# Side-chain swaps in a minibinder for a bacterial nucleic acid-binding protein

The target is a bacterial nucleic acid-binding protein.

Target sequence: MPIKHVIINASPLITLYKSKLADLLPQLFGQVNVPPAVWREVTACKDDIAAQSLPQATWANQLETITIDPKVSAWDLGAGESEVLSYALAHSDYTALLDDTAARRCAVSLKIPTLGTGGINVFAKRRGIIPSVAEPIQSLQNAGLWLSESLVQLLKQQAGE

Starting binder sequence: MSLEDQHDRQLAKIGYLIGWINDNEGKMSPETVAALYARLKEELSIAQRIEEKIAAERAAAAQ

Here is the predicted structure of the unmutated complex.
Amino acid sequence: MPIKHVIINASPLITLYKSKLADLLPQLFGQVNVPPAVWREVTACKDDIAAQSLPQATWANQLETITIDPKVSAWDLGAGESEVLSYALAHSDYTALLDDTAARRCAVSLKIPTLGTGGINVFAKRRGIIPSVAEPIQSLQNAGLWLSESLVQLLKQQAGE
Amino acid sequence: MSLEDQHDRQLAKIGYLIGWINDNEGKMSPETVAALYARLKEELSIAQRIEEKIAAERAAAAQ
Repeated sequence: MPIKHVIINASPLITLYKSKLADLLPQLFGQVNVPPAVWREVTACKDDIAAQSLPQATWANQLETITIDPKVSAWDLGAGESEVLSYALAHSDYTALLDDTAARRCAVSLKIPTLGTGGINVFAKRRGIIPSVAEPIQSLQNAGLWLSESLVQLLKQQAGE
Repeated sequence: MSLEDQHDRQLAKIGYLIGWINDNEGKMSPETVAALYARLKEELSIAQRIEEKIAAERAAAAQ
């Protein structure tokens, strides 16, 4: 299914702001939905670039209260992940942007489409929004995203870099 | 389904596979890891072929 609507967890949002790649989100998806627990988490540390930037982002749609689905709460995930997955479970045309392994496993079991932060760069490159993957991958790694070195080398090699 | 929709579906598949490999490669046999990397290379090649078709259609439409 094509990606039409996205809902984002805190980790990918913070990482994208730290790596100066958050502007890819509106270019790829238009509006990006942010659950209340995620908004609180991202804005909690006022010194962070994400905390300063998110309130100014016109493309960031701050959602109202989200009811946690019992099928999601059974996984004992963080508040942000629980809201992301509960919302996406209730809205079948949504893709969840999240990086946590347990959250991804929950999404698989509930048939919720996901995309991780590392995949955003490949998506943007293949859509012609950015000219290369190597520099954006380095920026993500500098911002704290762990990516296996073998995977990084494959992505660079397949992009002809 | 349009070539652009096919491309988006292919990129979503690639994005999922990247995340799954990154999360799990340390927990798998070397043979399983090699198979997943080979699969990722194939999926990236499929995306490239779709991109070439899109470029050809756009070039034809500009005539």

All structures and binding effects described here are computed predictions, which only experiments could confirm.

## The binder's two helices

What does L11F, in helix 1, do to the starting design?

Result: Predicted binding is sharply reduced. The binder's L11 rests against target F123 and R126, whereas the mutant cannot be placed reliably on the target. The site may be too tight for a rigid ring. The starting design remains the baseline, the best design so far, from which each mutant is made and against which it is judged.

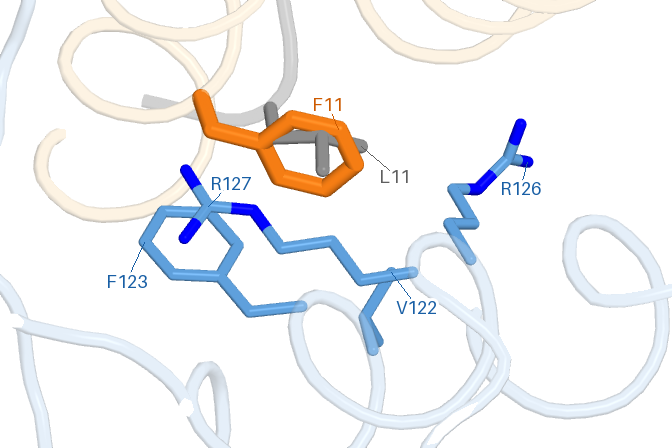
L11F, with the old side chain in gray, the new one in orange, and target V122, F123, R126 and R127 in blue. Throughout, dashed lines are the polar contacts of just the one model drawn; some don't hold up in repeat predictions, and the text doesn't count them.

How does K41R, in helix 2, fare?

Result: Predicted binding is essentially unchanged. Lysine lies against target L154 and Q158, while arginine keeps only L154. Both are long and positively charged, and the Q158 contact seems to matter little here. The baseline keeps K41.

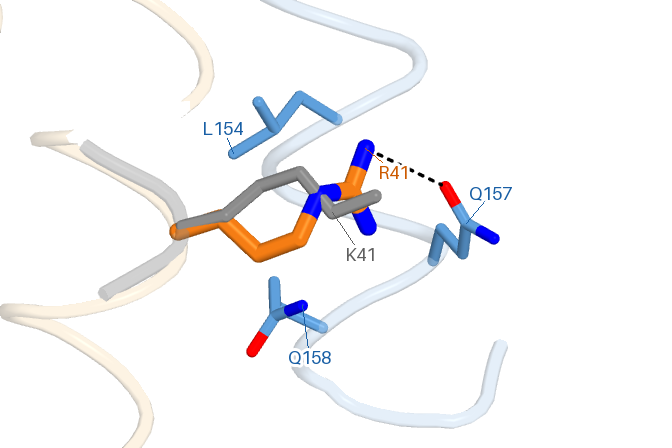
K41R beside target L154, Q157 and Q158.

What happens with N22F, late in helix 1?

Result: The swap is expected to hurt badly, so N22 stays. Asparagine hydrogen-bonds to the target backbone at W146 and S148 and nestles against W146, L147 and L151. The mutant yields no trustworthy model of the complex. Phenylalanine cannot make those hydrogen bonds, and its bulk probably adds to the cost.

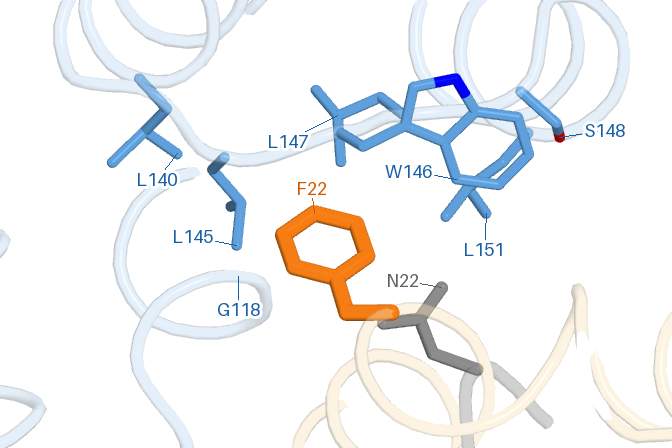
N22F among target W146, L147, S148 and L151.

Does R9K, in helix 1, make a difference?

Result: Predicted binding stays about level, and the swap is not kept. Arginine touches target M1 and P2, while lysine finds no lasting partner. This contact with the tip of the target chain appears dispensable.

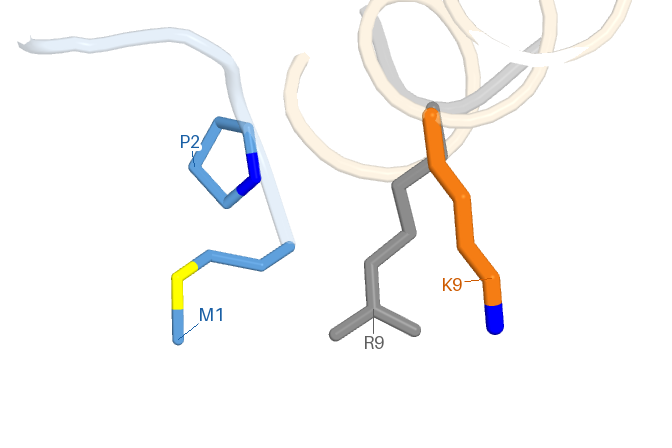
R9K near target M1 and P2.

## The turn between the helices

What follows from D23Q, at the end of helix 1?

Result: Predicted binding is greatly reduced. The binder's D23 forms a salt bridge with target R104, and with glutamine the binding arrangement becomes uncertain. Glutamine is still polar but is longer and neutral, which suggests that the negative charge matters. D23 is retained.

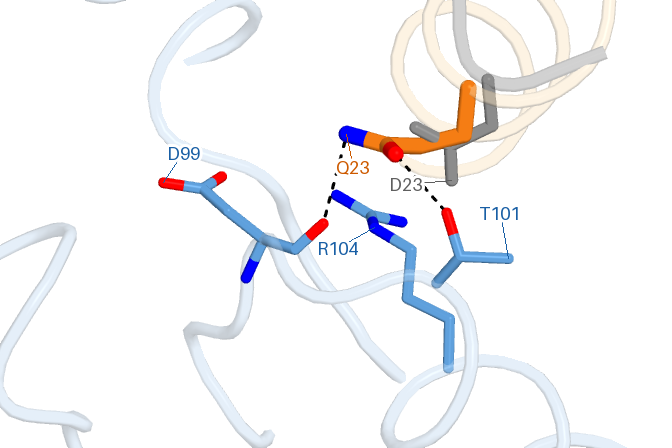
D23Q with target D99, T101 and R104.

And E25L, in the binder's loop?

Result: This is expected to hurt, and the baseline stands. Glutamate hydrogen-bonds to target S148, which a leucine side chain cannot do. Losing that bond is a plausible cause, although the mutant's placement is too doubtful to show what leucine does instead.

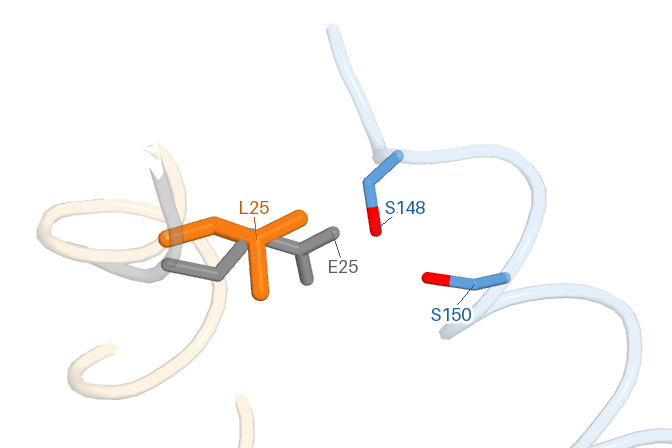
E25L next to target S148 and S150.

## Around the target's N-terminus and R126

What is the effect of D5A, early in helix 1?

Result: Little change in binding is predicted. Aspartate touches target P2, and alanine touches M1 instead. The charge seems unnecessary at this edge of the interface, but removing it brings no clear gain, so D5 remains.

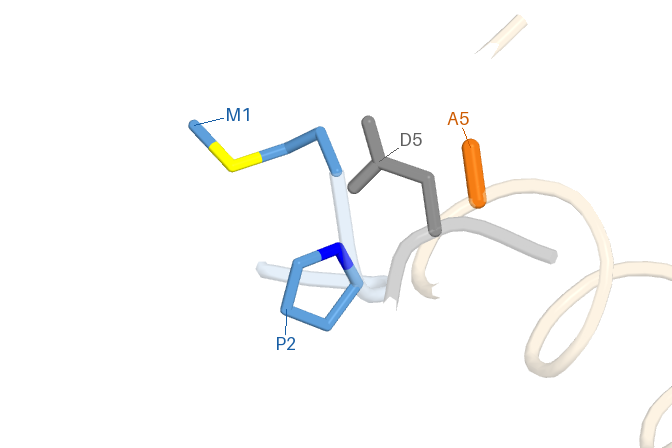
D5A alongside target M1 and P2.

How does A12L, in helix 1, compare with the baseline?

Result: Predicted binding is greatly improved. Alanine reaches only target I3, whereas leucine also meets L115 and F123. The larger side chain probably fills a hydrophobic hollow that alanine leaves open, shielding it from water. Although binder K41 loses touch with target L154, this mutant becomes the baseline.

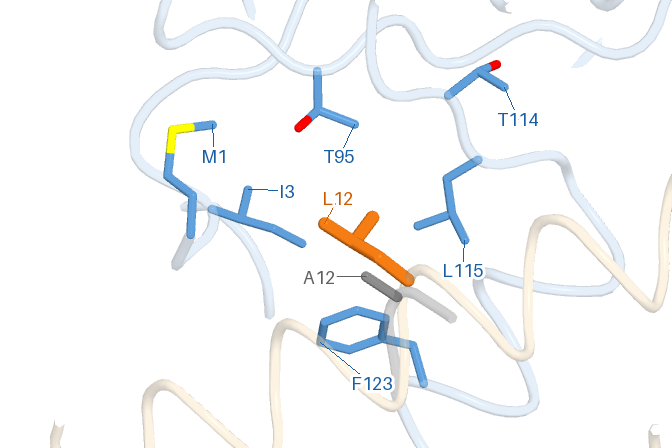
A12L among target I3, T95, L115 and F123.

What does E51V do in helix 2?

Result: It is expected to hurt severely and is set aside. Glutamate lies along target R126 and forms a salt bridge with it, while the valine mutant has no dependable bound structure. A short, nonpolar side chain cannot pair with arginine's charge, which likely explains at least part of the loss.

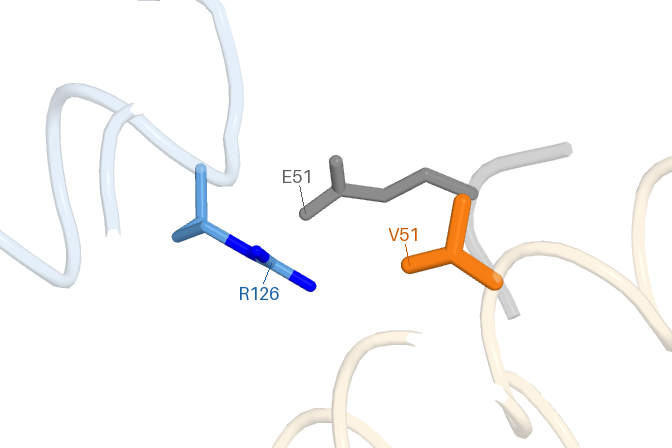
E51V opposite target R126.

What about D5E, back in helix 1?

Result: Predicted binding is much the same, so the baseline is unaltered. Glutamate touches target P2 just as aspartate does, and binder K41 regains target L154. The longer acidic side chain seems to offer no advantage.

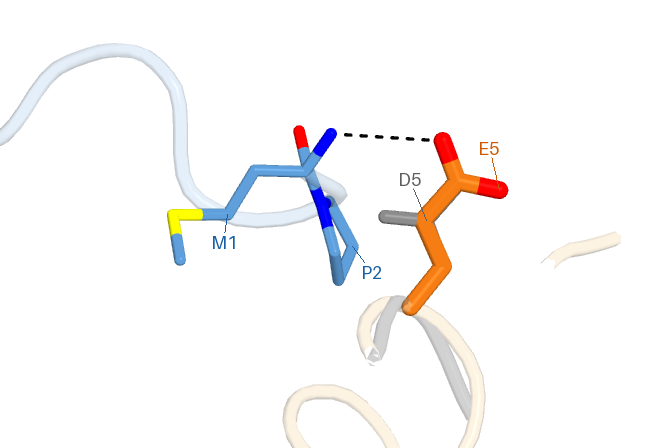
D5E near target M1 and P2.

## The middle of the interface and its flanks

What comes of L44F, in helix 2?

Result: The swap is expected to help. Leucine contacts only target Q158, while phenylalanine also reaches V122, L154 and L155, and binder K41 again touches L154. The broad ring plausibly covers a hydrophobic patch beyond leucine's reach. L44F joins A12L in the baseline.

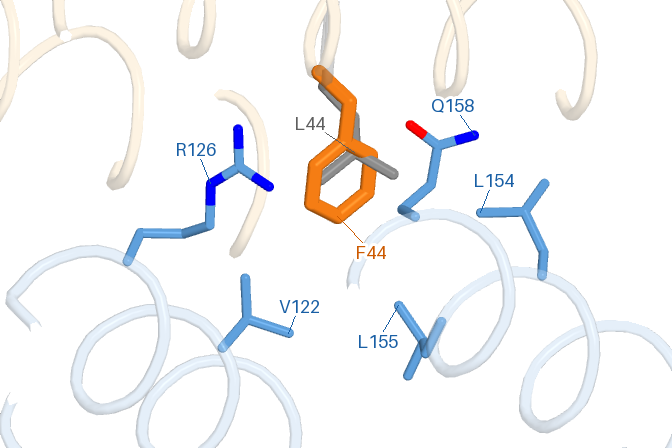
L44F with target V122, R126, L154, L155 and Q158.

How does the binder respond to Y16Q, in helix 1?

Result: Predicted binding is improved. In the baseline, tyrosine leans on target R104 and V108. Glutamine instead sits against P113 and hydrogen-bonds to the backbone of T114. Meanwhile, binder L12 gains target P113 and loses F123. The benefit may come from the flexible amide satisfying an exposed backbone group. Y16Q is carried forward.

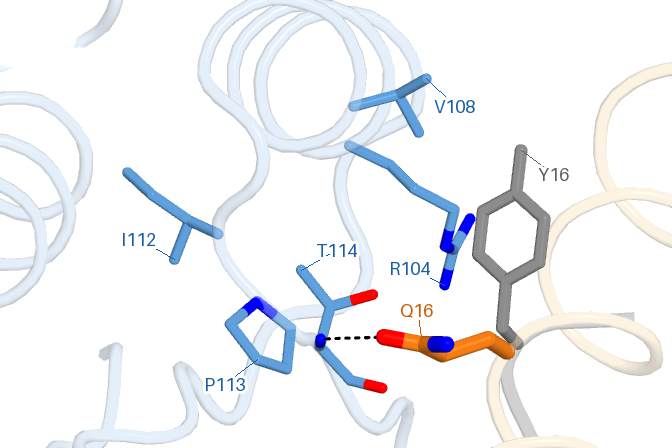
Y16Q among target R104, V108, P113 and T114.

Does Q48S, in helix 2, change anything?

Result: Predicted binding is effectively unchanged. Glutamine only grazes target R126, whereas serine hydrogen-bonds to it. The new bond may do little more than replace one to water. Q48 stays in the baseline.

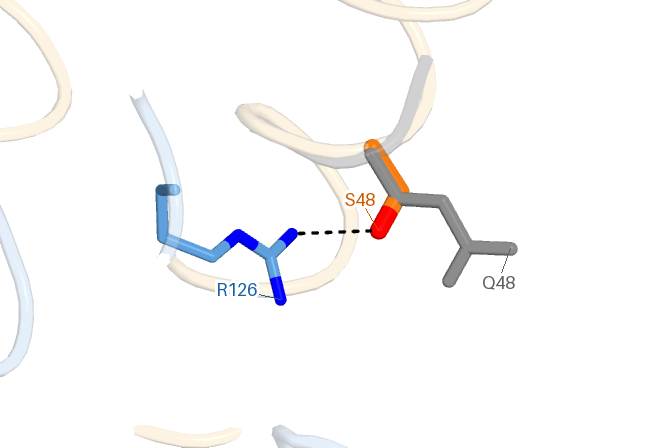
Q48S beside target R126.

How does D5T fare in helix 1?

Result: It is expected neither to help nor to hurt, and is not adopted. Threonine preserves aspartate's contact with target P2, while binder L12 slips away from target P113. Together with alanine and glutamate, this points to a tolerant position.

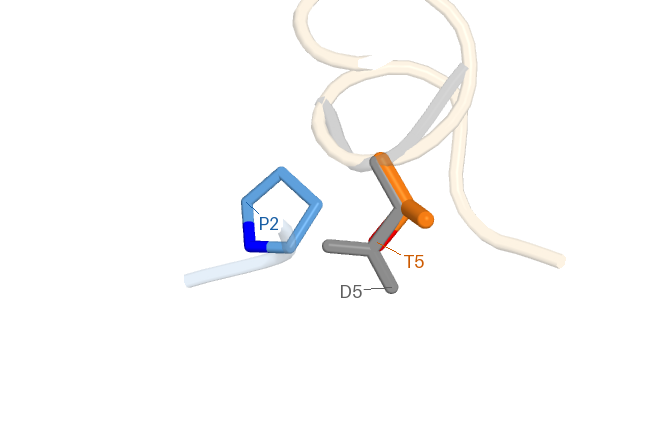
D5T next to target P2.

What happens with E51G, in helix 2?

Result: Predicted binding is reduced, so E51 is kept. Glycine gives up the salt bridge to target R126 and makes no stable contact. The backbone of binder A47 picks up a hydrogen bond to R126, apparently too little to compensate, and binder L12 loses target P113. As with valine, the missing charge is a likely cause, and glycine may also loosen the helix.

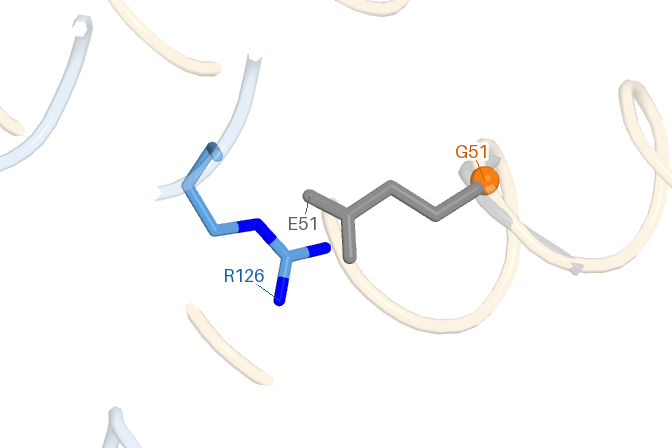
E51G facing target R126.

What is the effect of L40I, in helix 2?

Result: Predicted binding is about the same, and L40 remains. Both isomers touch target L154. Elsewhere, binder L12 parts from target P113, binder F44 parts from target L154, and binder Y37 loses its hydrogen bond to target S148. The contacts do not explain why these losses cost so little.

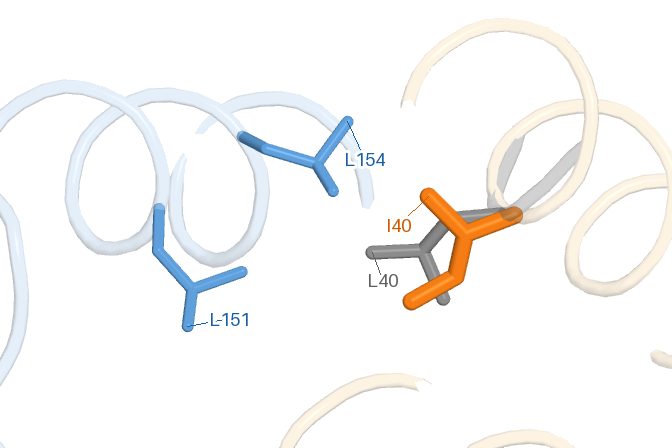
L40I alongside target L151 and L154.

## The whole interface

The best design overall carries A12L+Y16Q+L44F. Its interface is modelled with confidence, and its predicted binding is greatly improved over the start.

Final binder sequence: MSLEDQHDRQLLKIGQLIGWINDNEGKMSPETVAALYARLKEEFSIAQRIEEKIAAERAAAAQ

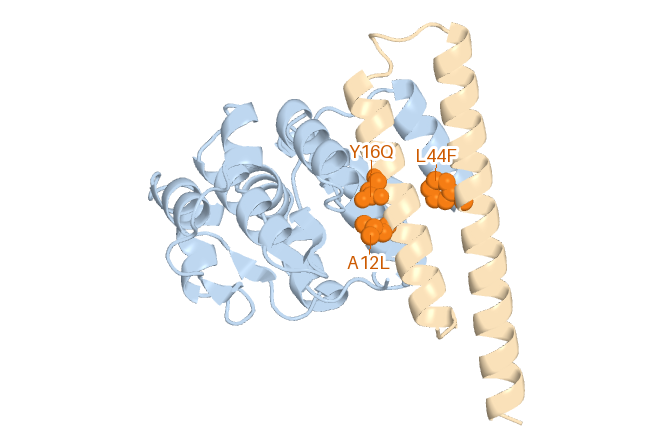
The final complex, with the target in pale blue, the binder in pale orange and the side chains changed by A12L+Y16Q+L44F as orange spheres.

What does this target want from a binder?

The predictions favor hydrophobic side chains sized to their sites: leucine at binder position 12, reaching target I3 and L115, and phenylalanine at 44, covering target V122, L154 and L155. At position 11, against target F123 and R126, they strongly prefer leucine to phenylalanine. Binder I18 and Y37 also sit in the modelled interface, but no swap tests them.

Among polar groups, they favor amides that bond to the target backbone, with glutamine at 16 for T114 and asparagine at 22 for W146 and S148. They also favor acidic side chains at 23 and 51, paired with target R104 and R126, and glutamate at 25 to accept a hydrogen bond from target S148.

Binder positions 5, 9, 40, 41 and 48 tolerate the swaps tried, with no clear predicted gain. The changes to avoid, on these predictions, are phenylalanine at 11 or 22, leucine at 25, and removal of the negative charge at 23 or 51.